The target was an Lrp/AsnC family transcriptional regulator from Sphingomonadaceae.

Target sequence: MPELDDTDRRIINILALDGRASDVSLGEQIHLSSTAICRRRRNLEDSGIIKDYSANLDMKALGFGVKIFISIELQSHADTMMGEFEGAILQCPSVSFCALVSGDTYLVAVNVRSIEDYDAIYRKELSALPHISRIESNIMLREVANRKAAPIA

Starting minibinder: GRREVIKEAIAFLERHRISRHVRMQINYIKQFIAALEEMRERGDPEAAEEYREILRHLEIAFYLLLQQAKFEGLLSEEEVDEFFRRVLASR

All structures and outcomes below were computed from models of the binding interface, and none was measured.

## Round 1: His21 and Gln68

The binder got asparagine in place of His21 and serine in place of Gln68. His21 had touched the target's Glu136 and hydrogen-bonded to the Ser137 backbone, while Gln68 had bonded to the backbone of Ile135 and Ser137. The predicted association was on par with the starting design, which stayed the running best.

Asn21 still met Glu136, but neither new residue kept the backbone bonds. Those bonds were apparently dispensable here.

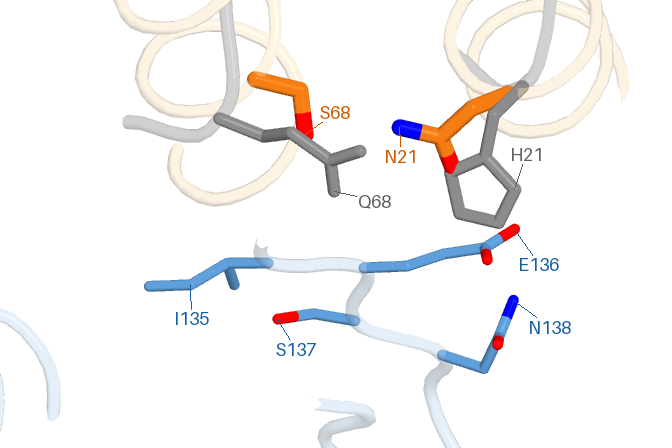
Asparagine at 21 and serine at 68 by target residues Ile135 to Asn138, with old side chains gray, new ones orange and the target's blue. In every panel, a dashed line is a polar contact in that particular model; only those that persist from model to model count as bonds in the text.

## Round 2: Ile60 and Tyr63

Tryptophan went in place of Ile60 and aspartate in place of Tyr63, both on helix 3. Ile60 had nestled among the target's Val66, Val112, Ser114 and Ile115. Tyr63 had lain against Ile115, Tyr118 and Asp119, hydrogen-bonding to the last. Versus the running best, predicted binding was weaker.

No reliable complex emerged. Tryptophan may have been too bulky, or aspartate may have been repelled by Asp119.

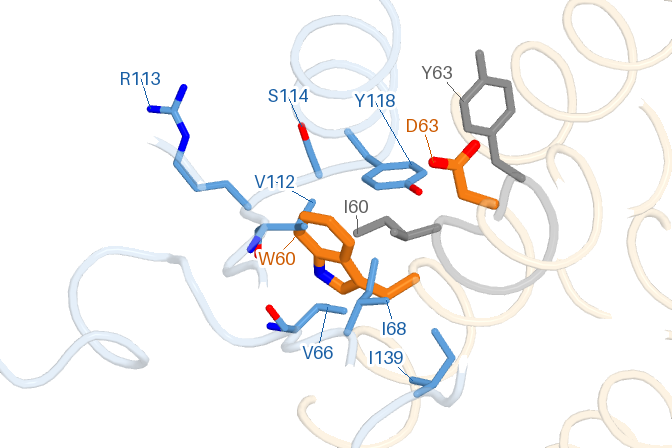
Tryptophan at 60 and aspartate at 63, overlaid on the earlier pose, with target residues including Val66, Val112 and Tyr118.

## Round 3: Ser19

Arginine went in place of Ser19, a binder loop residue with no lasting target contact. The binder was now predicted to bind more readily, and it became the running best.

The contacts didn't really explain this, since Arg19 sat near the target's like-charged Arg134. Elsewhere, hydrophobic contacts shuffled, with Ile60 reaching the target's Ile68 and Leu64 replacing Ala61 against its Ile139.

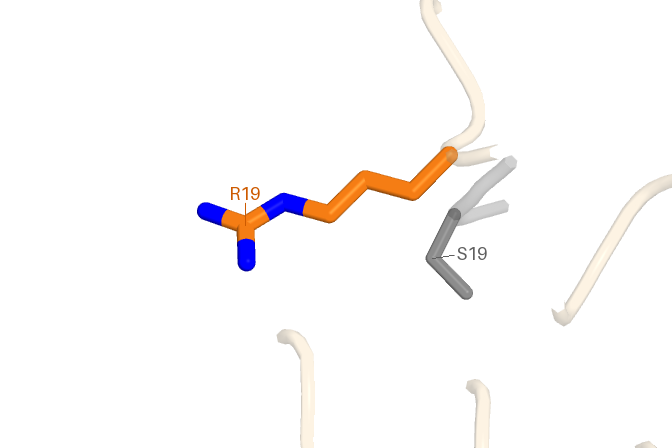
Arginine at 19, with no target residue close enough to draw.

## Round 4: Arg56 and Gln68

This round tried glutamate in place of Arg56, which had leaned on the target's Val66, and arginine in place of Gln68, which had bonded to its Ile135 backbone. Modelled binding worsened sharply.

The binder could not be placed with confidence. Either the charge reversal or the longer side chain at 68 could have been responsible.

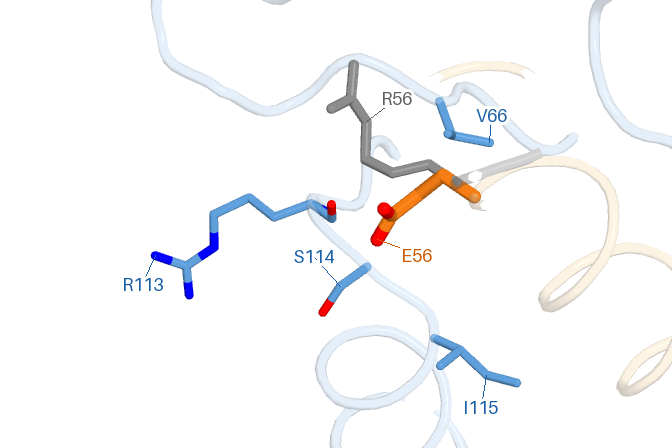
Glutamate at 56 with target residues Val66, Arg113, Ser114 and Ile115.

## Round 5: His57 and Phe71

Asparagine went in place of His57, which had touched the target's Val66, and valine in place of Phe71, which had covered its strand from Ser133 to Ile135. As a result, predicted affinity fell steeply.

There was no trustworthy pose to inspect. Both mutations swapped a ring for something smaller, so lost packing was a plausible cause.

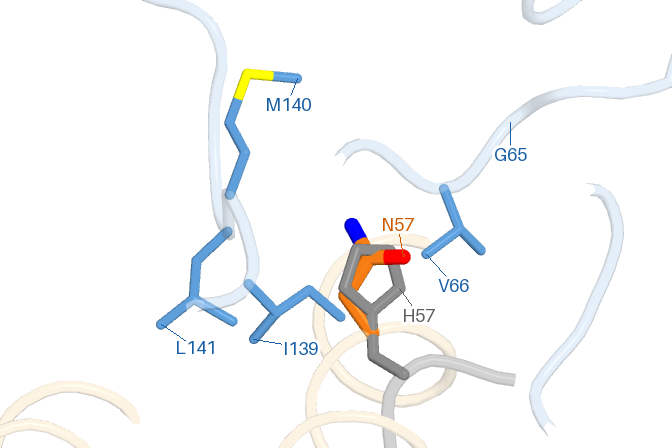
Asparagine at 57 with target residues Gly65, Val66 and Ile139 to Leu141.

## Round 6: Gln68

Here arginine went in place of Gln68 alone, at the hydrogen bond to the target's Ile135 backbone. Once this mutation was made, the modelled interaction was badly undermined.

Again the docking was uncertain, so this mutation could account for round 4 by itself. Since serine had been tolerated, the likely trouble was arginine's bulk or charge near the target's Arg134, more than the missing bond.

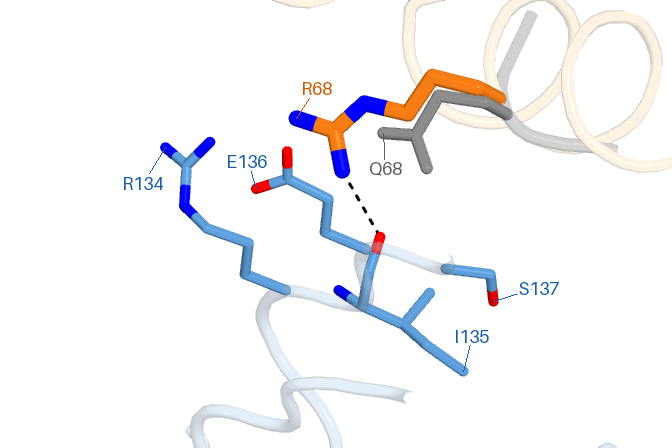
Arginine at 68 with target residues Arg134 to Ser137.

## Round 7: Ile60 and Leu88

The binder got valine in place of Ile60 and asparagine in place of Leu88. Ile60 had contacted the target's Val66, Ile68, Ser114, Ile115 and Ile139, and Leu88, on helix 4, had rested against Glu116. The predicted association was disfavored relative to the running best.

Val60 sat against Val66, Ile68 and Val112, while Asn88 only grazed Ile115 and Glu116. Thinner packing at either position might have explained the drop.

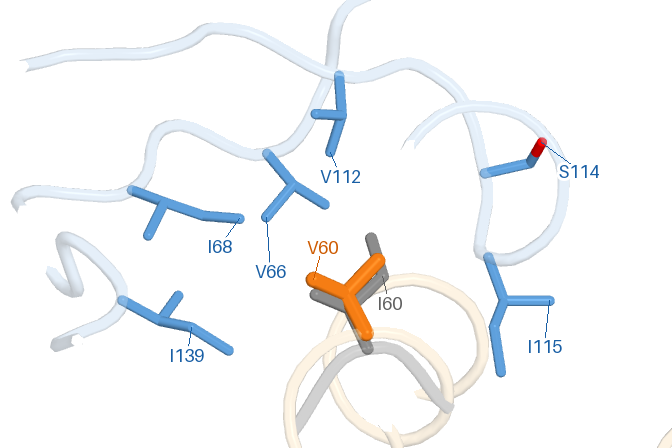
Valine at 60 with target residues Val66, Ile68, Val112, Ser114, Ile115 and Ile139.

## Round 8: Arg56 and Ile60

Valine in place of Ile60, in that same hydrophobic patch, was paired with asparagine in place of Arg56, which had touched the target's Val66. Against the running best, computed binding was stronger, and both mutations were carried forward.

Asn56 hydrogen-bonded to the target's Arg113 backbone, and Val60 contacted Val66, Ile68, Val112 and Ser114. The new bond may have helped, as may removing a positive charge near Arg113. Valine was evidently acceptable, which cast suspicion on Asn88 in round 7.

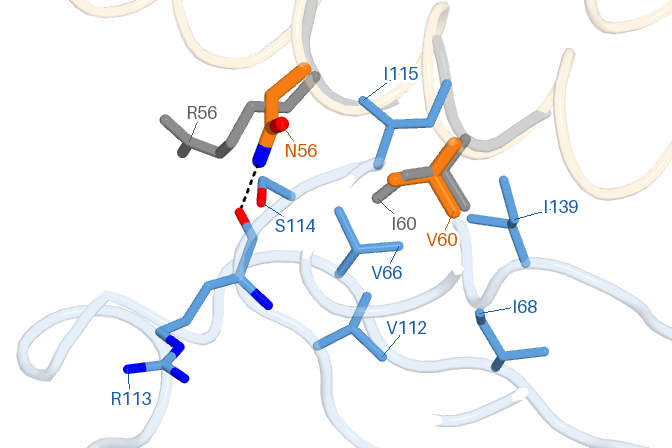
Asparagine at 56 and valine at 60 with target residues including Val66, Ile68, Val112 and Arg113.

## Round 9: His21 and Glu59

Arginine went in place of His21, which had met the target's Glu136 and Ser137 backbone. Leucine went in place of Glu59, which had touched Ile115 and sat near the like-charged Glu116. The binder was predicted to bind far less readily.

On paper both looked sensible, offering Glu136 an opposite charge and Ile115 a greasy partner. With no dependable pose, the cause stayed unclear.

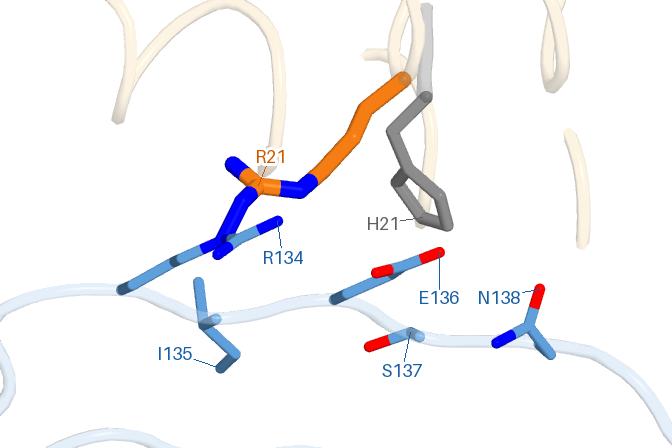
Arginine at 21 with target residues Arg134 to Asn138.

## Round 10: Leu64 and Phe84

This round put isoleucine in place of Leu64, which had sat among the target's Ile68, Tyr118, Ser137 and Ile139, and glutamine in place of Phe84, which had covered its Ile115 and Asp119. Predicted binding worsened.

Ile64 kept the same partners, whereas Gln84 lost Asp119, and the binder's Gln67 lost a hydrogen bond to the target's Tyr122. Losing the ring over Ile115 seemed the likelier cause.

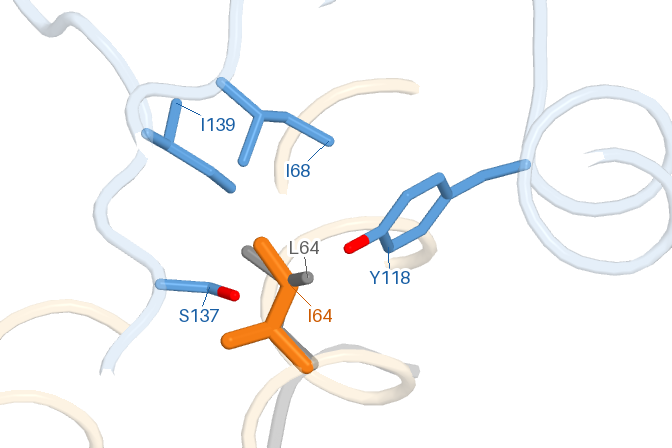
Isoleucine at 64 with target residues Ile68, Tyr118, Ser137 and Ile139.

## Round 11: His21 and Arg85

Phenylalanine went in place of His21, still against the target's Glu136 and bonded to its Ser137 backbone, and asparagine in place of Arg85, which had no steady partner. With these mutations, modelled affinity increased, giving a new running best.

Phe21 gave up the bond but lay across Glu136 and Asn138, while Asn85 stayed off the target. The binder's Arg19 also formed a salt bridge with Glu136, and its Gln25 bonded to Asn138. The ring probably suited the strand's surface, though it was never tested alone.

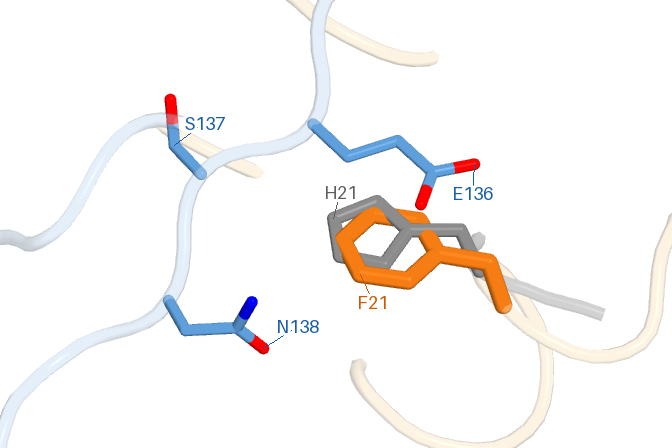
Phenylalanine at 21 with target residues Glu136, Ser137 and Asn138.

## Round 12: Phe21 and Glu59

The binder got lysine in place of Phe21, which had covered the target's Glu136 and Asn138, and tryptophan in place of Glu59, which had touched its Ile115. Once these were made, the predicted interaction was severely weakened.

No convincing pose was found. As in round 9, a positive charge at 21 came with a hydrophobic residue at 59, so their effects couldn't be separated.

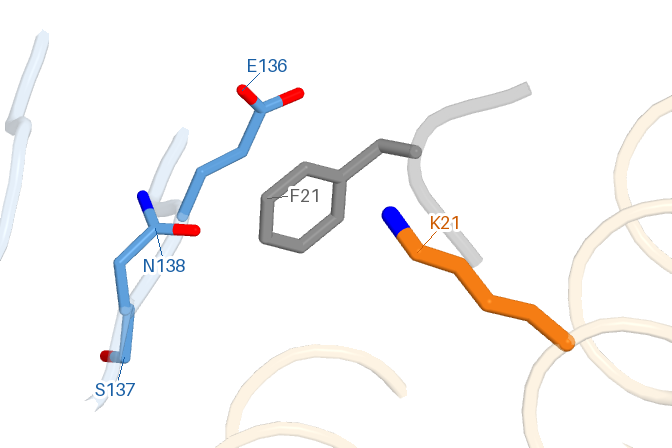
Lysine at 21, overlaid on the earlier pose, with target residues Glu136, Ser137 and Asn138.

## Round 13: Leu64 and Gln67

Isoleucine went in place of Leu64, then touching the target's Ile68, Tyr118 and Ser137, and leucine in place of Gln67, which only brushed its Tyr122. The computed association was favored over the running best, and both mutations stayed.

Ile64 added Ile139 and Leu67 settled against Tyr122, although Arg19 lost its salt bridge. Fuller hydrophobic contact probably outweighed that loss. The result also pointed back to Gln84 as the problem in round 10.

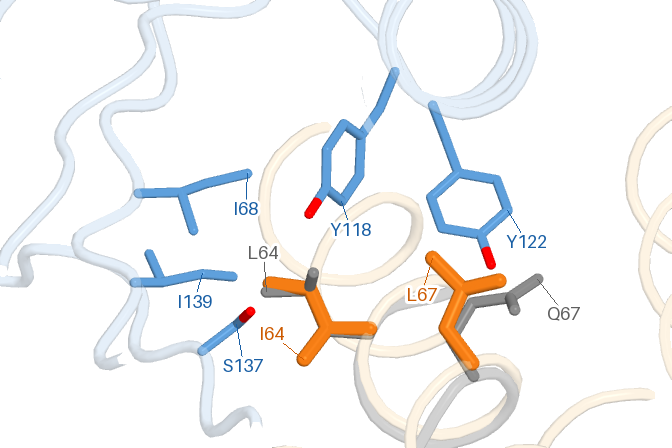
Isoleucine at 64 and leucine at 67 with target residues Ile68, Tyr118, Tyr122, Ser137 and Ile139.

## Round 14: Phe71 and Leu88

Tyrosine went in place of Phe71, which had spanned the target's Ile132 to Ile135, and phenylalanine in place of Leu88, which had rested on its Glu116. Compared with the running best, predicted binding was much weaker.

Tyr71 hydrogen-bonded to the Ser133 and Arg134 backbone but no longer lay against Ile132 or Ser133, and Phe88 hardly reached Glu116. The added bonds apparently couldn't make up for poorer packing at one or both sites.

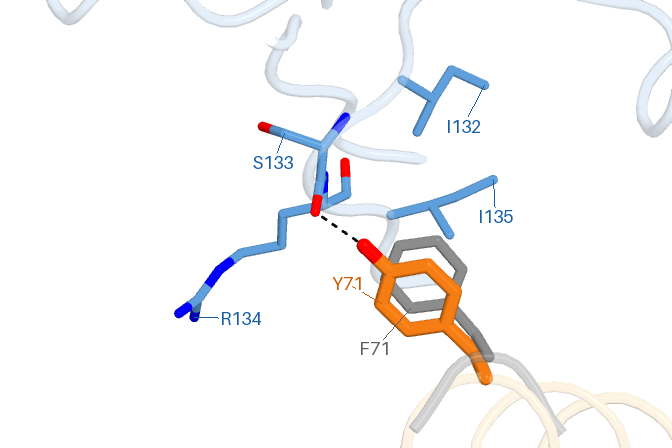
Tyrosine at 71 with target residues Ile132 to Ile135.

## Round 15: Phe71

The only mutation was isoleucine in place of Phe71, the ring over the target's Ile132 to Ile135. The binder was expected to bind less readily.

Ile71 merely skimmed Ile135, and the binder's Gln68 lost its backbone bond to that residue. Hydrophobicity alone seemed insufficient without the ring's reach and flat face.

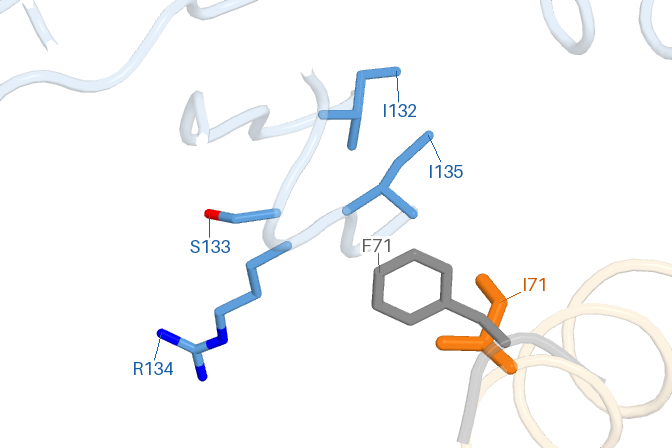
Isoleucine at 71 with target residues Ile132 to Ile135.

## Round 16: Glu53 and Asn56

Isoleucine went in place of Glu53, which had formed a salt bridge with the target's Lys60, and aspartate in place of Asn56, which had bonded to its Arg113 backbone. Modelled binding worsened greatly.

Ile53 still touched Lys60 but couldn't pair with its charge, and Asp56 had only glancing contact with Val66 and Arg113. Aspartate lacks asparagine's amide donor, which may have broken the backbone bond. Either loss could have mattered.

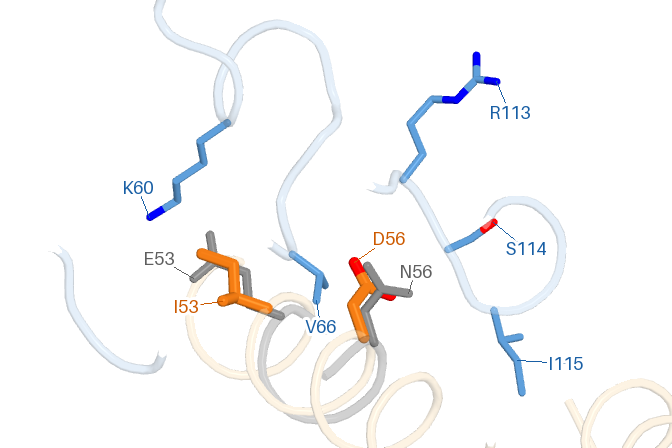
Isoleucine at 53 and aspartate at 56 with target residues including Lys60, Val66 and Arg113.

## Round 17: Tyr63

Leucine went in place of Tyr63, which had lain against the target's Ile115, Tyr118 and Asp119 and hydrogen-bonded to Asp119. As a result, predicted affinity rose, and the mutation was kept.

Leu63 held the same neighbors without the bond, and the binder's Glu59 no longer sat close to the target's Glu116. A snugger nonpolar fit or reduced repulsion could have explained the gain.

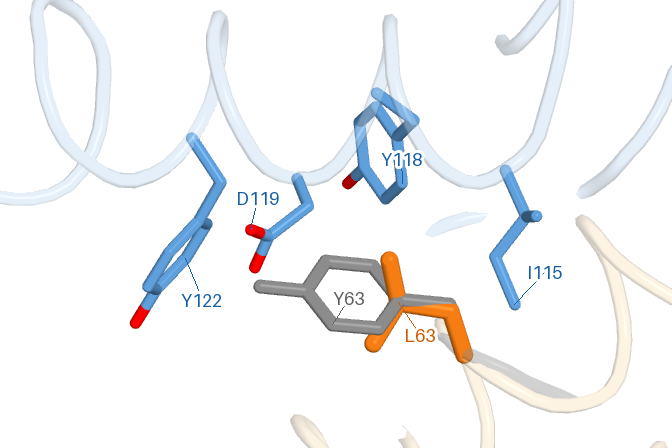
Leucine at 63 with target residues Ile115, Tyr118, Asp119 and Tyr122.

## What the predictions favored

The round 17 design was the overall best, with a confidently modelled interface and far better predicted binding than the start. It carried Arg19, Phe21, Asn56, Val60, Leu63, Ile64, Leu67 and Asn85.

Final sequence: GRREVIKEAIAFLERHRIRRFVRMQINYIKQFIAALEEMRERGDPEAAEEYREILNHLEVAFLILLLQAKFEGLLSEEEVDEFFNRVLASR

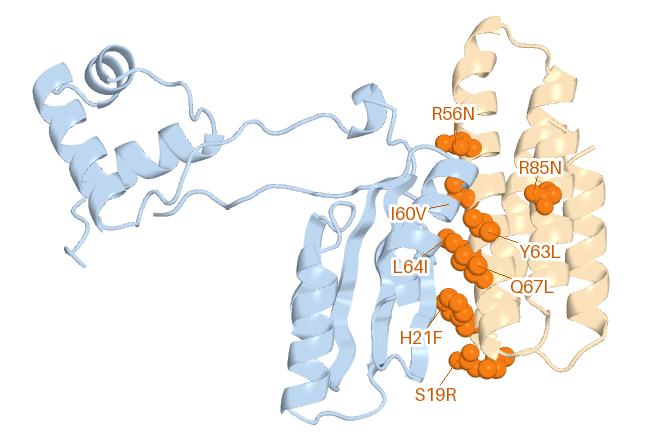
The final complex, with the target pale blue, the binder pale orange and the mutated side chains as orange spheres.

The predictions favored a compact aliphatic face on binder helix 3. Val60 and Ile64 filled the patch around the target's Val66, Ile68 and Ile139, while Leu63 and Leu67 covered its Ile115, Tyr118 and Tyr122. Phenylalanines at 21 and 71 suited the target's strand from Ser133 to Asn138, and Phe84 and Leu88 covered the helix around Ile115 and Glu116.

At the rim, the favored designs had Glu53 paired with the target's Lys60, Asn56 bonded to its Arg113 backbone and His57 against its Val66. Arg19 helped for unclear reasons. Hydrogen bonds from 21, 63 and 68 could be given up.

The clearest things to avoid were arginine at 68 and isoleucine at 71, each disfavored on its own. Mutations tested only in pairs also argued for caution with positive charge at 21, acids at 56 or 63, hydrophobic residues at 59, tryptophan at 60, tyrosine at 71, and replacing Glu53, His57, Phe84 or Leu88.